Client: The target is human interferon-induced very large GTPase 1 (GVINP1): DKRLFVLSILGLQSSGKSTVLNALFGLQFTVSAGKCTQGAYMQLLKVEETFTEELGFDFVLAVDTEGLRAPEHSNKSKDRDNELVTFVIGLANLTLINIFGENPSEMQDILQIVVQAFLRMKQVKIFPSCLFVHQNVGEATATDQTMDGRRRLEQKLDEMAAIAAEQEQCLDVTCFSDVIRFDVNTHVYYFAHLWDGNPPMAPPNPRYSHNVQQLKSRILMTATQESRGNIMKISDVKSRVQ

The starting nanobody, numbered sequentially along its chain, is: QVQLVESGGGVVQPGRSLRLSCAASGFTFSIYAMYWYRQAPGKQRELVADSAWSGGSANYADSVKGRFTISRDNSKNTMYLQMNSLKPEDTAVYYCAAGWVWYTGDHFEYWGQGTQVTVSS

Predicted complex (target, then binder):
């Protein structure tokens, strides 16, 4: 009866996911927020009734995951992370992929898991939306640096899509844009100055605040578009989570 | 830096009209719900009117329905409150506030400093 927009965030442990969630919702997510199912923590957020007609949904289910582990050593940990990511991506209307810093090994590992999960959704005709949130350490992102970073991320995603497609024998997939709707210029957001991540009352960095506004605008646009299509009811989500 | 600046307050006689403005800067106005609150001396702050981010829907407190009209112009980053048929009970400091449309608590992301409205003979 009530319409539900499901928003999730994925990332490695200690990747600053709570900072992004607090910037978006003004909430402090903890491991005790909502019910934990398969390592996912959920919080139901009410949309005020006066605005639900224009938004097309009544509630937001915010899904925060236990941080994914760096998958360098344990096959059991990687299998668990693959199952969690697939579950969360399959549940969510929009998933934010949180990438922190510039460690290439950690970024490649999370992207491999995510690309595989989206390919599995495509195979069962589920088409969730995705945005990438790349939090840099140190200096505010220069326009030239972010353009190079976008090109490198796109290349990496395309490489991983091609690898996953060969493994799954998906002949119609040659790049990441074949897996899901993706444009590196509109689906990637950069955040600077992570040192204000926990909120005691540090004043916000103006560039960080601007980037939050851009991300908020894109999320609202995506949520409005998703509500025209296959918006779930709370009872449908309970059935899936049960 | 984010600012919400109210203007248009003043002293008026009962039955007269005032138009309040709230000029916004430093954030993406068109994606925020906007609110007018008021607080009389010694009383709790109360909601007067709100406007959805598109301006397509509005809500009003029962005490002001039919007399007050909220509006917004997203191209000018400005919200308005047209106050007609003012009564002494409308005397208060009026504040504008802005909230992310997924409202989650008792406080809003941004608040203005307020403008005084006094209705007296």
């Amino acid at each position: 009866d009530k319409r539900l927009f499901v928003l999730s965030i994925l990332g490695l442990q200690s990747s600053g996911k709570s900072t992004v969630l607090n910037a978006l919702f003004g909430l402090q997510f903890t491991v005790s927020a909502g019910k934990c199912t398969q390592g996912a923590y959920m919080q139901l957020l009410k949309v005020e009734e006066t605005f639900t007609e224009e938004l097309g949904f009544d509630f937001v289910l915010a899904v925060d995951t236990e941080g994914l582990r760096a998958p360098e050593h344990s096959n059991k940990s990687k299998d668990r992370d693959n199952e969690l990511v697939t579950f969360v991506i399959g549940l969510a209307n929009l998933t934010l992929i949180n990438i922190f810093g510039e460690n290439p090994s950690e970024m490649q590992d999370i992207l491999q898991i995510v690309v595989q999960a989206f390919l599995r959704m495509k195979q069962v005709k589920i088409f969730p939306s995705c945005l990438f949130v790349h939090q840099n350490v140190g200096e505010a992102t220069a326009t030239d640096q972010t353009m190079d970073g976008r090109r490198r991320l796109e290349q990496k995603l395309d490489e991983m899509a091609a690898i996953a497609a060969e493994q799954e024998q998906c002949l119609d997939v040659t790049c990441f844009s074949d897996v899901i709707r993706f444009d590196v210029n509109t689906h990637v957001y950069y955040f600077a100055h992570l040192w204000d991540g926990n909120p005691p009352m540090a004043p916000p960095n103006p560039r960080y605040s601007h980037n939050v506004q851009q991300l908020k605008s894109r999320i609202l646009m995506t949520a409005t578009q998703e509500s025209r299509g296959n918006i779930m009811k709370i009872s449908d989500v309970k059935s899936r989570v049960q | 830096q984010v600012q919400l600046v109210e203007s248009g307050g003043g002293v008026v006689q009962p039955g007269r009209s005032l138009r309040l403005s709230c000029a916004a800067s430093g954030f993406t106005f068109s994606i925020y719900a906007m609110y007018w609150y008021r607080q009389a001396p010694g009383k709790q702050r109360e909601l007067v009117a709100d406007s959805a981010w598109s301006g397509g829907s509005a809500n009003y407190a029962d005490s002001v329905k039919g007399r007050f009209t909220i509006s917004r112009d997203n191209s000018k980053n400005t919200m308005y409150l047209q106050m007609n048929s003012l009564k002494p009970e409308d005397t208060a400091v009026y504040y504008c506030a802005a909230g992310w449309v997924w409202y989650t608590g008792d406080h809003f992301e941004y608040w203005g400093q307020g403008t005084q409205v006094t209705v007296s003979s």

Consultant: Nothing here is measured; all structures and binding effects are computed predictions.

Client: What does changing the binder's threonine 28 to asparagine and glutamate 109 to asparagine do to affinity?

Consultant: It lowers predicted affinity sharply. Originally, Thr28's backbone hydrogen-bonds to target Gln213, and Glu109 forms a salt bridge with target Lys216. This candidate has no reliable placement. Losing the charge pair may be responsible, but neither replacement is tested alone.

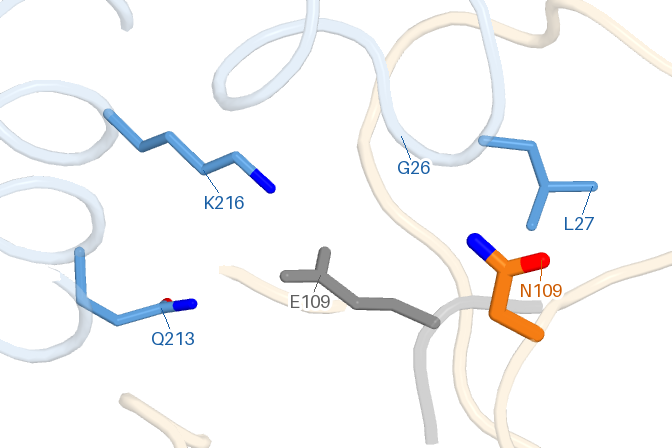
Glutamate 109 to asparagine, with the old side chain gray, the new one orange, and target residues including Gln213 and Lys216 blue. These views use one predicted model apiece and draw its polar contacts as dashes; the discussion ignores those that don't recur across predictions.

Client: How would tyrosine 103 to glutamine change the interaction?

Consultant: It likely wouldn't change predicted binding, so the starting design remains the current lead. Tyr103 rests against target Glu48, whereas glutamine lies against target Phe25 and Gly26. Even with some added contacts elsewhere, the trade appears even.

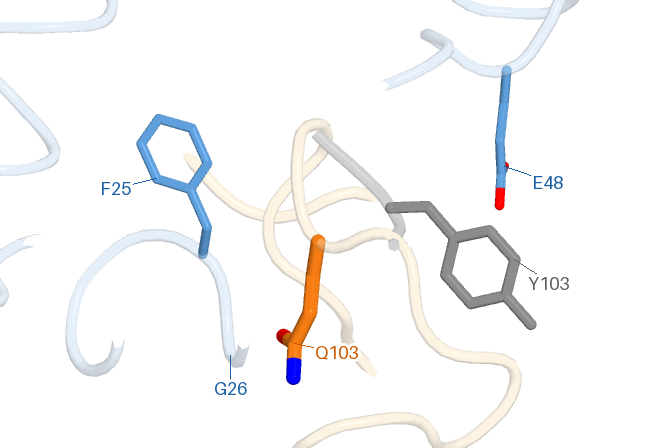
Tyrosine 103 to glutamine, with target Phe25, Gly26 and Glu48.

Client: Can you tell me how binding shifts, if at all, with serine 51 to asparagine and tryptophan 100 to lysine?

Consultant: Predicted binding shifts far downward. Ser51 only grazes target Phe51, but Trp100 contacts target Lys216 and Leu220 and hydrogen-bonds to the backbone of target Leu24. No dependable complex emerges afterward. Putting a positive charge near Lys216 could be the problem, though Asn51 may contribute.

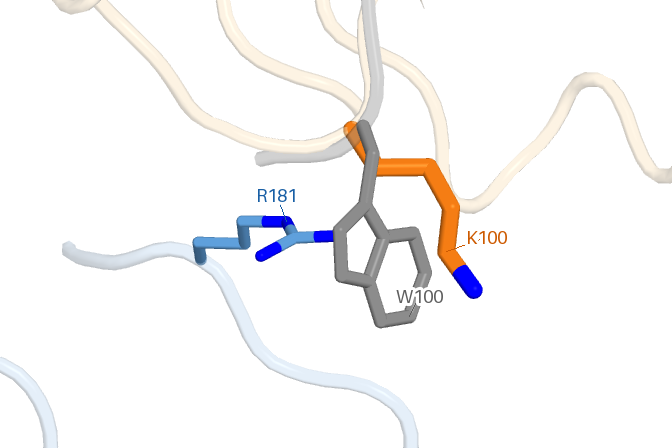
Tryptophan 100 to lysine, with the old binder laid onto the new pose near target Arg181.

Client: How would binding shift if the binder took on alanine 58 to threonine and tryptophan 100 to tyrosine?

Consultant: It is predicted to strengthen, and this candidate becomes the current lead. Tyr100 stays against target Lys216 and hydrogen-bonds to that residue's backbone instead of Leu24's, while binder Val101 gains contact with target Leu55. Position 58 has no consistent contact before or after. The smaller aromatic ring may fit better, although its effect isn't isolated.

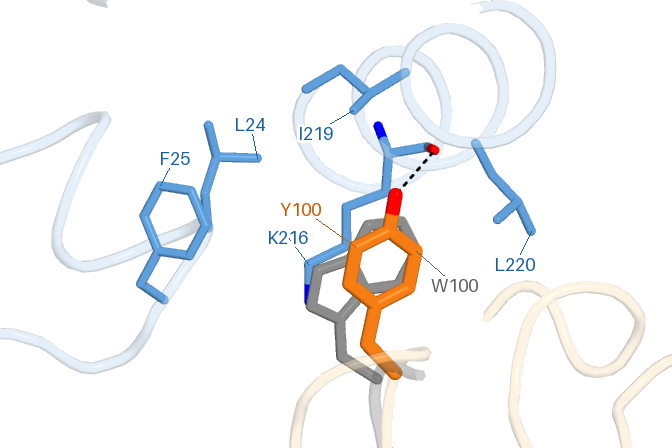
Tryptophan 100 to tyrosine, with target Leu24, Phe25, Lys216, Ile219 and Leu220.

Client: Should isoleucine 31 to asparagine be considered a gain-of-binding replacement?

Consultant: No, it is expected to lose binding badly. Ile31 nestles against target Lys216, Ser217 and Leu220, and with asparagine the binder's position becomes uncertain. A polar amide probably suits the leucine and the lysine's hydrocarbon stem poorly.

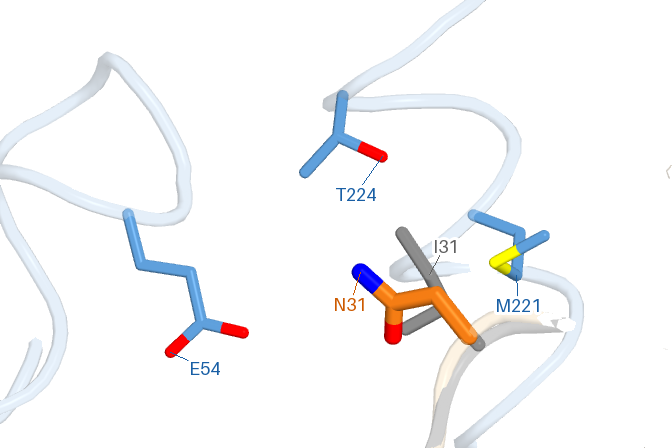
Isoleucine 31 to asparagine, with the old binder overlaid on the new pose near target Glu54, Met221 and Thr224.

Client: What is the net effect of changing tryptophan 102 to valine in the current lead?

Consultant: A large net loss in modelled binding. Trp102 spans a hydrophobic patch of target Phe25, Leu45, Val60 and Ile219. The candidate finds no convincing fit, suggesting that valine, although hydrophobic, is too small to cover that surface.

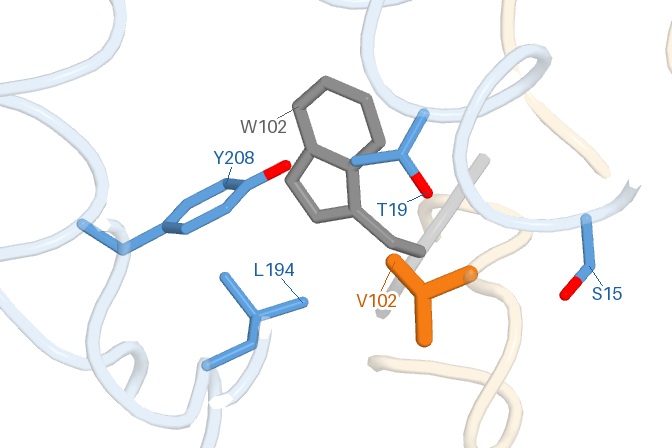
Tryptophan 102 to valine, with the old binder overlaid on the new pose near target Ser15, Thr19, Leu194 and Tyr208.

Client: What does serine 54 to glycine do to affinity?

Consultant: It greatly lowers predicted affinity. Binder Ser54 hydrogen-bonds to target Glu54, and the glycine version cannot be placed with confidence. Glycine removes the hydroxyl and may also loosen the loop.

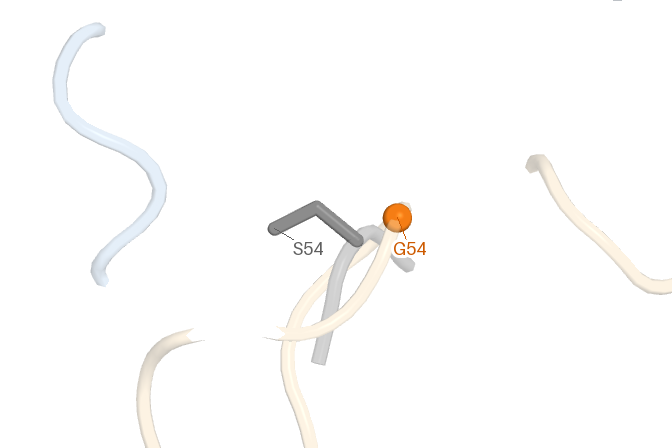
Serine 54 to glycine, with the old binder overlaid on the new pose and no target residue close enough to draw.

Client: How would serine 54 to tryptophan change the interaction?

Consultant: It would weaken it severely in the prediction, again leaving no trustworthy arrangement. Since both removing and enlarging the side chain hurt, a small hydrogen-bond donor seems best suited to face target Glu54 from here.

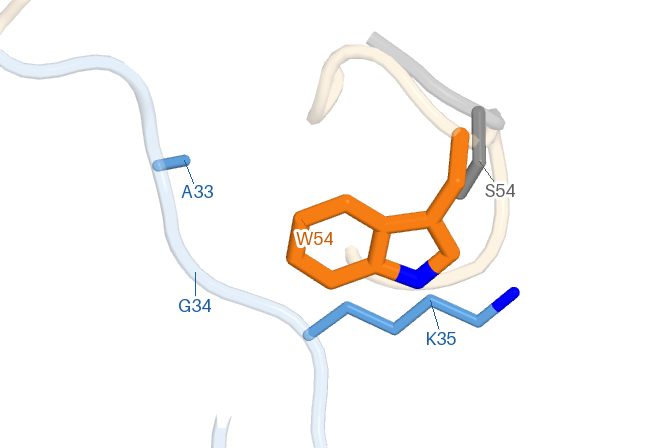
Serine 54 to tryptophan, with the old binder overlaid on the new pose near target Ala33, Gly34 and Lys35.

Client: How does binding shift, if at all, with aspartate 50 to arginine?

Consultant: Computed binding shifts upward, and Arg50 joins the current lead. Aspartate only brushes target Thr50 and Phe51. Arginine lies against both, hydrogen-bonds to Thr50 and forms a salt bridge with target Glu48. Binder Trp102 also picks up target Leu7. A long, positive side chain apparently suits this acidic neighborhood better than a short, negative one.

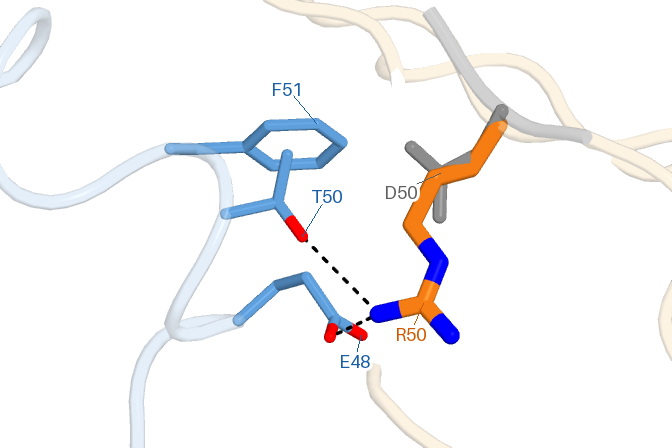
Aspartate 50 to arginine, with target Glu48, Thr50 and Phe51.

Client: How would binding shift with tyrosine 35 to glutamate and glutamate 109 to glutamine?

Consultant: It is predicted to weaken drastically. In the current lead, Tyr35 touches target Phe51 and Glu109 pairs with target Lys216; this candidate has no well-defined bound position. Both candidates that neutralize Glu109 fare poorly, which suggests its charge matters, but each carries a second replacement. Here, an acid near target Glu48 could also hurt.

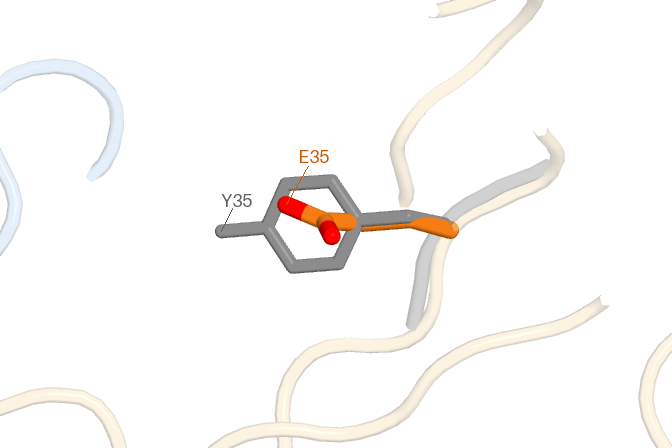
Tyrosine 35 to glutamate, with the old binder overlaid on the new pose and no target residue within drawing range.

Client: Should alanine 52 to lysine with threonine 104 to glutamine count as a gain-of-binding candidate?

Consultant: No, predicted binding falls steeply, and the binder shifts position. Ala52 sits against target Phe51, which lysine scarcely reaches. Position 104 leaves target Val47 and Glu48 to touch Leu27 and hydrogen-bond to Gln43. Despite new hydrogen bonds elsewhere, binder Phe27, Tyr32 and Tyr35 lose packing. Lysine may be too long here, but either replacement could drive the movement.

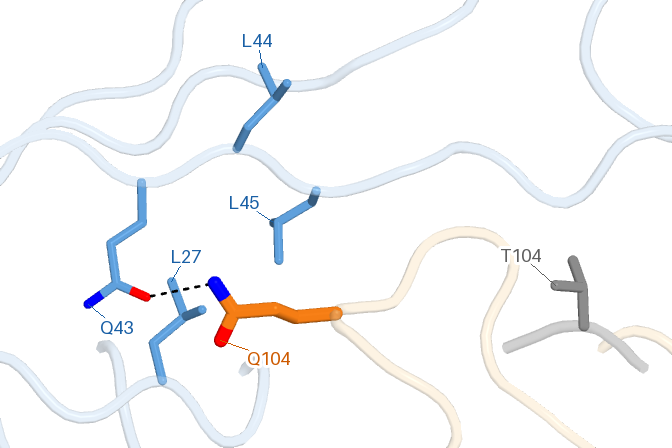
Threonine 104 to glutamine, with the old binder overlaid on the new pose near target Leu27, Gln43, Leu44 and Leu45.

Client: What is the net effect of threonine 28 to glutamine?

Consultant: Essentially none is predicted, so Thr28 stays. The backbone hydrogen bond to target Gln213 persists, as it needs no particular side chain. Glutamine adds a bond to target Ser217, perhaps offset by binder Phe27 and Arg50 losing packing against target Gln213 and Thr50, respectively.

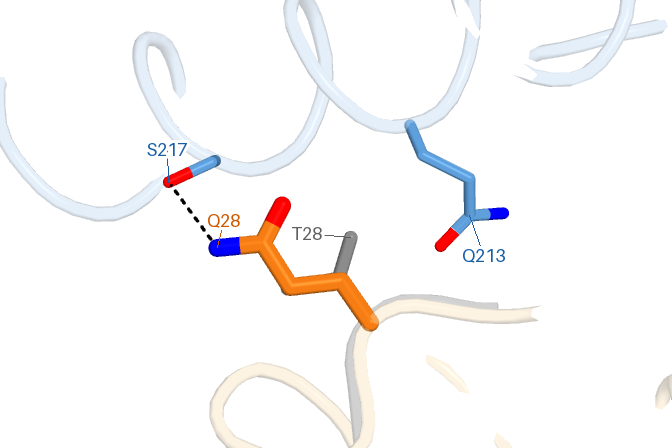
Threonine 28 to glutamine, with target Gln213 and Ser217.

Client: What do serine 51 to isoleucine and alanine 52 to serine do to affinity?

Consultant: They raise predicted affinity, and both enter the current lead. Ser52 keeps the contact with target Phe51 and adds a hydrogen bond to target Glu54. Binder position 51 still only skims Phe51, while binder Tyr35 loses its contact there. The added hydroxyl is a plausible cause, though isoleucine might help by shaping the loop.

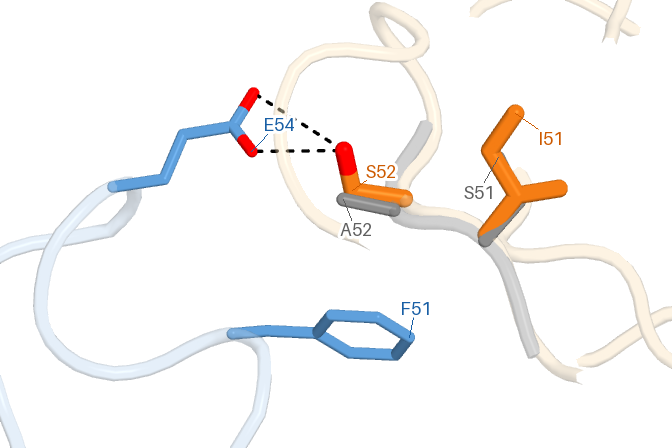
Serine 51 to isoleucine and alanine 52 to serine, with target Phe51 and Glu54.

Client: How would arginine 50 to asparagine and serine 52 to tryptophan change the interaction?

Consultant: They are expected to weaken it greatly. Asn50 touches target Phe51 but gives up the salt bridge to Glu48. Trp52 still bonds to target Glu54 and contacts Phe51, Glu54 and Leu55, precisely the residues that binder Trp53 loses. Displacing that neighbor and losing the charge pair may together outweigh the new hydrogen bonds from binder Tyr103.

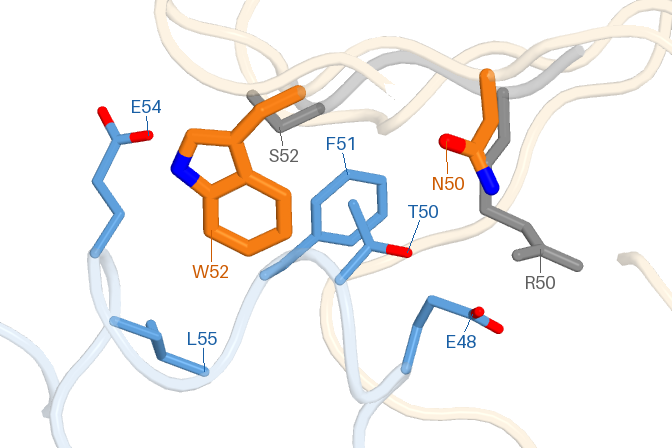
Arginine 50 to asparagine and serine 52 to tryptophan, with target Glu48, Thr50, Phe51, Glu54 and Leu55.

Client: Which design comes out best overall?

Consultant: The one carrying Arg50, Ile51, Ser52, Thr58 and Tyr100, with a confidently modelled interface and far better predicted binding than the start: QVQLVESGGGVVQPGRSLRLSCAASGFTFSIYAMYWYRQAPGKQRELVARISWSGGSTNYADSVKGRFTISRDNSKNTMYLQMNSLKPEDTAVYYCAAGYVWYTGDHFEYWGQGTQVTVSS

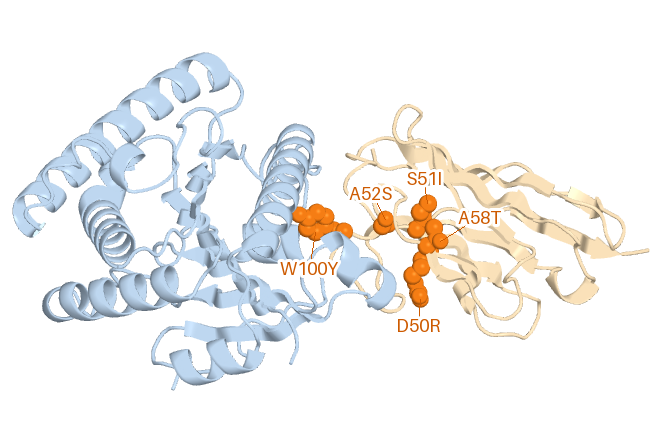
The whole final complex, with the target pale blue, the binder pale orange, and side chains that differ from the start as orange spheres.

Client: What does this target want from a binder?

Consultant: The predictions favor hydrophobic cover flanked by matched charges. Binder position 102 wants a large aromatic over target Phe25, Leu45, Val60 and Ile219. Along the target helix bearing Lys216 and Leu220, they favor hydrophobic Ile31, an aromatic such as Tyr100, and probably acidic Glu109. Around target Glu48, Phe51 and Glu54, they favor positive Arg50, with small hydroxyl side chains at binder positions 52 and 54 on either side of Trp53.

Binder positions 28 and 103 tolerate glutamine without predicted benefit. The predictions argue against making 31 polar, shrinking 102, or putting glycine or tryptophan at 54. Less certainly, because those replacements come in pairs, they disfavor bulk at 52, lysine at 100 and a neutral residue at 109.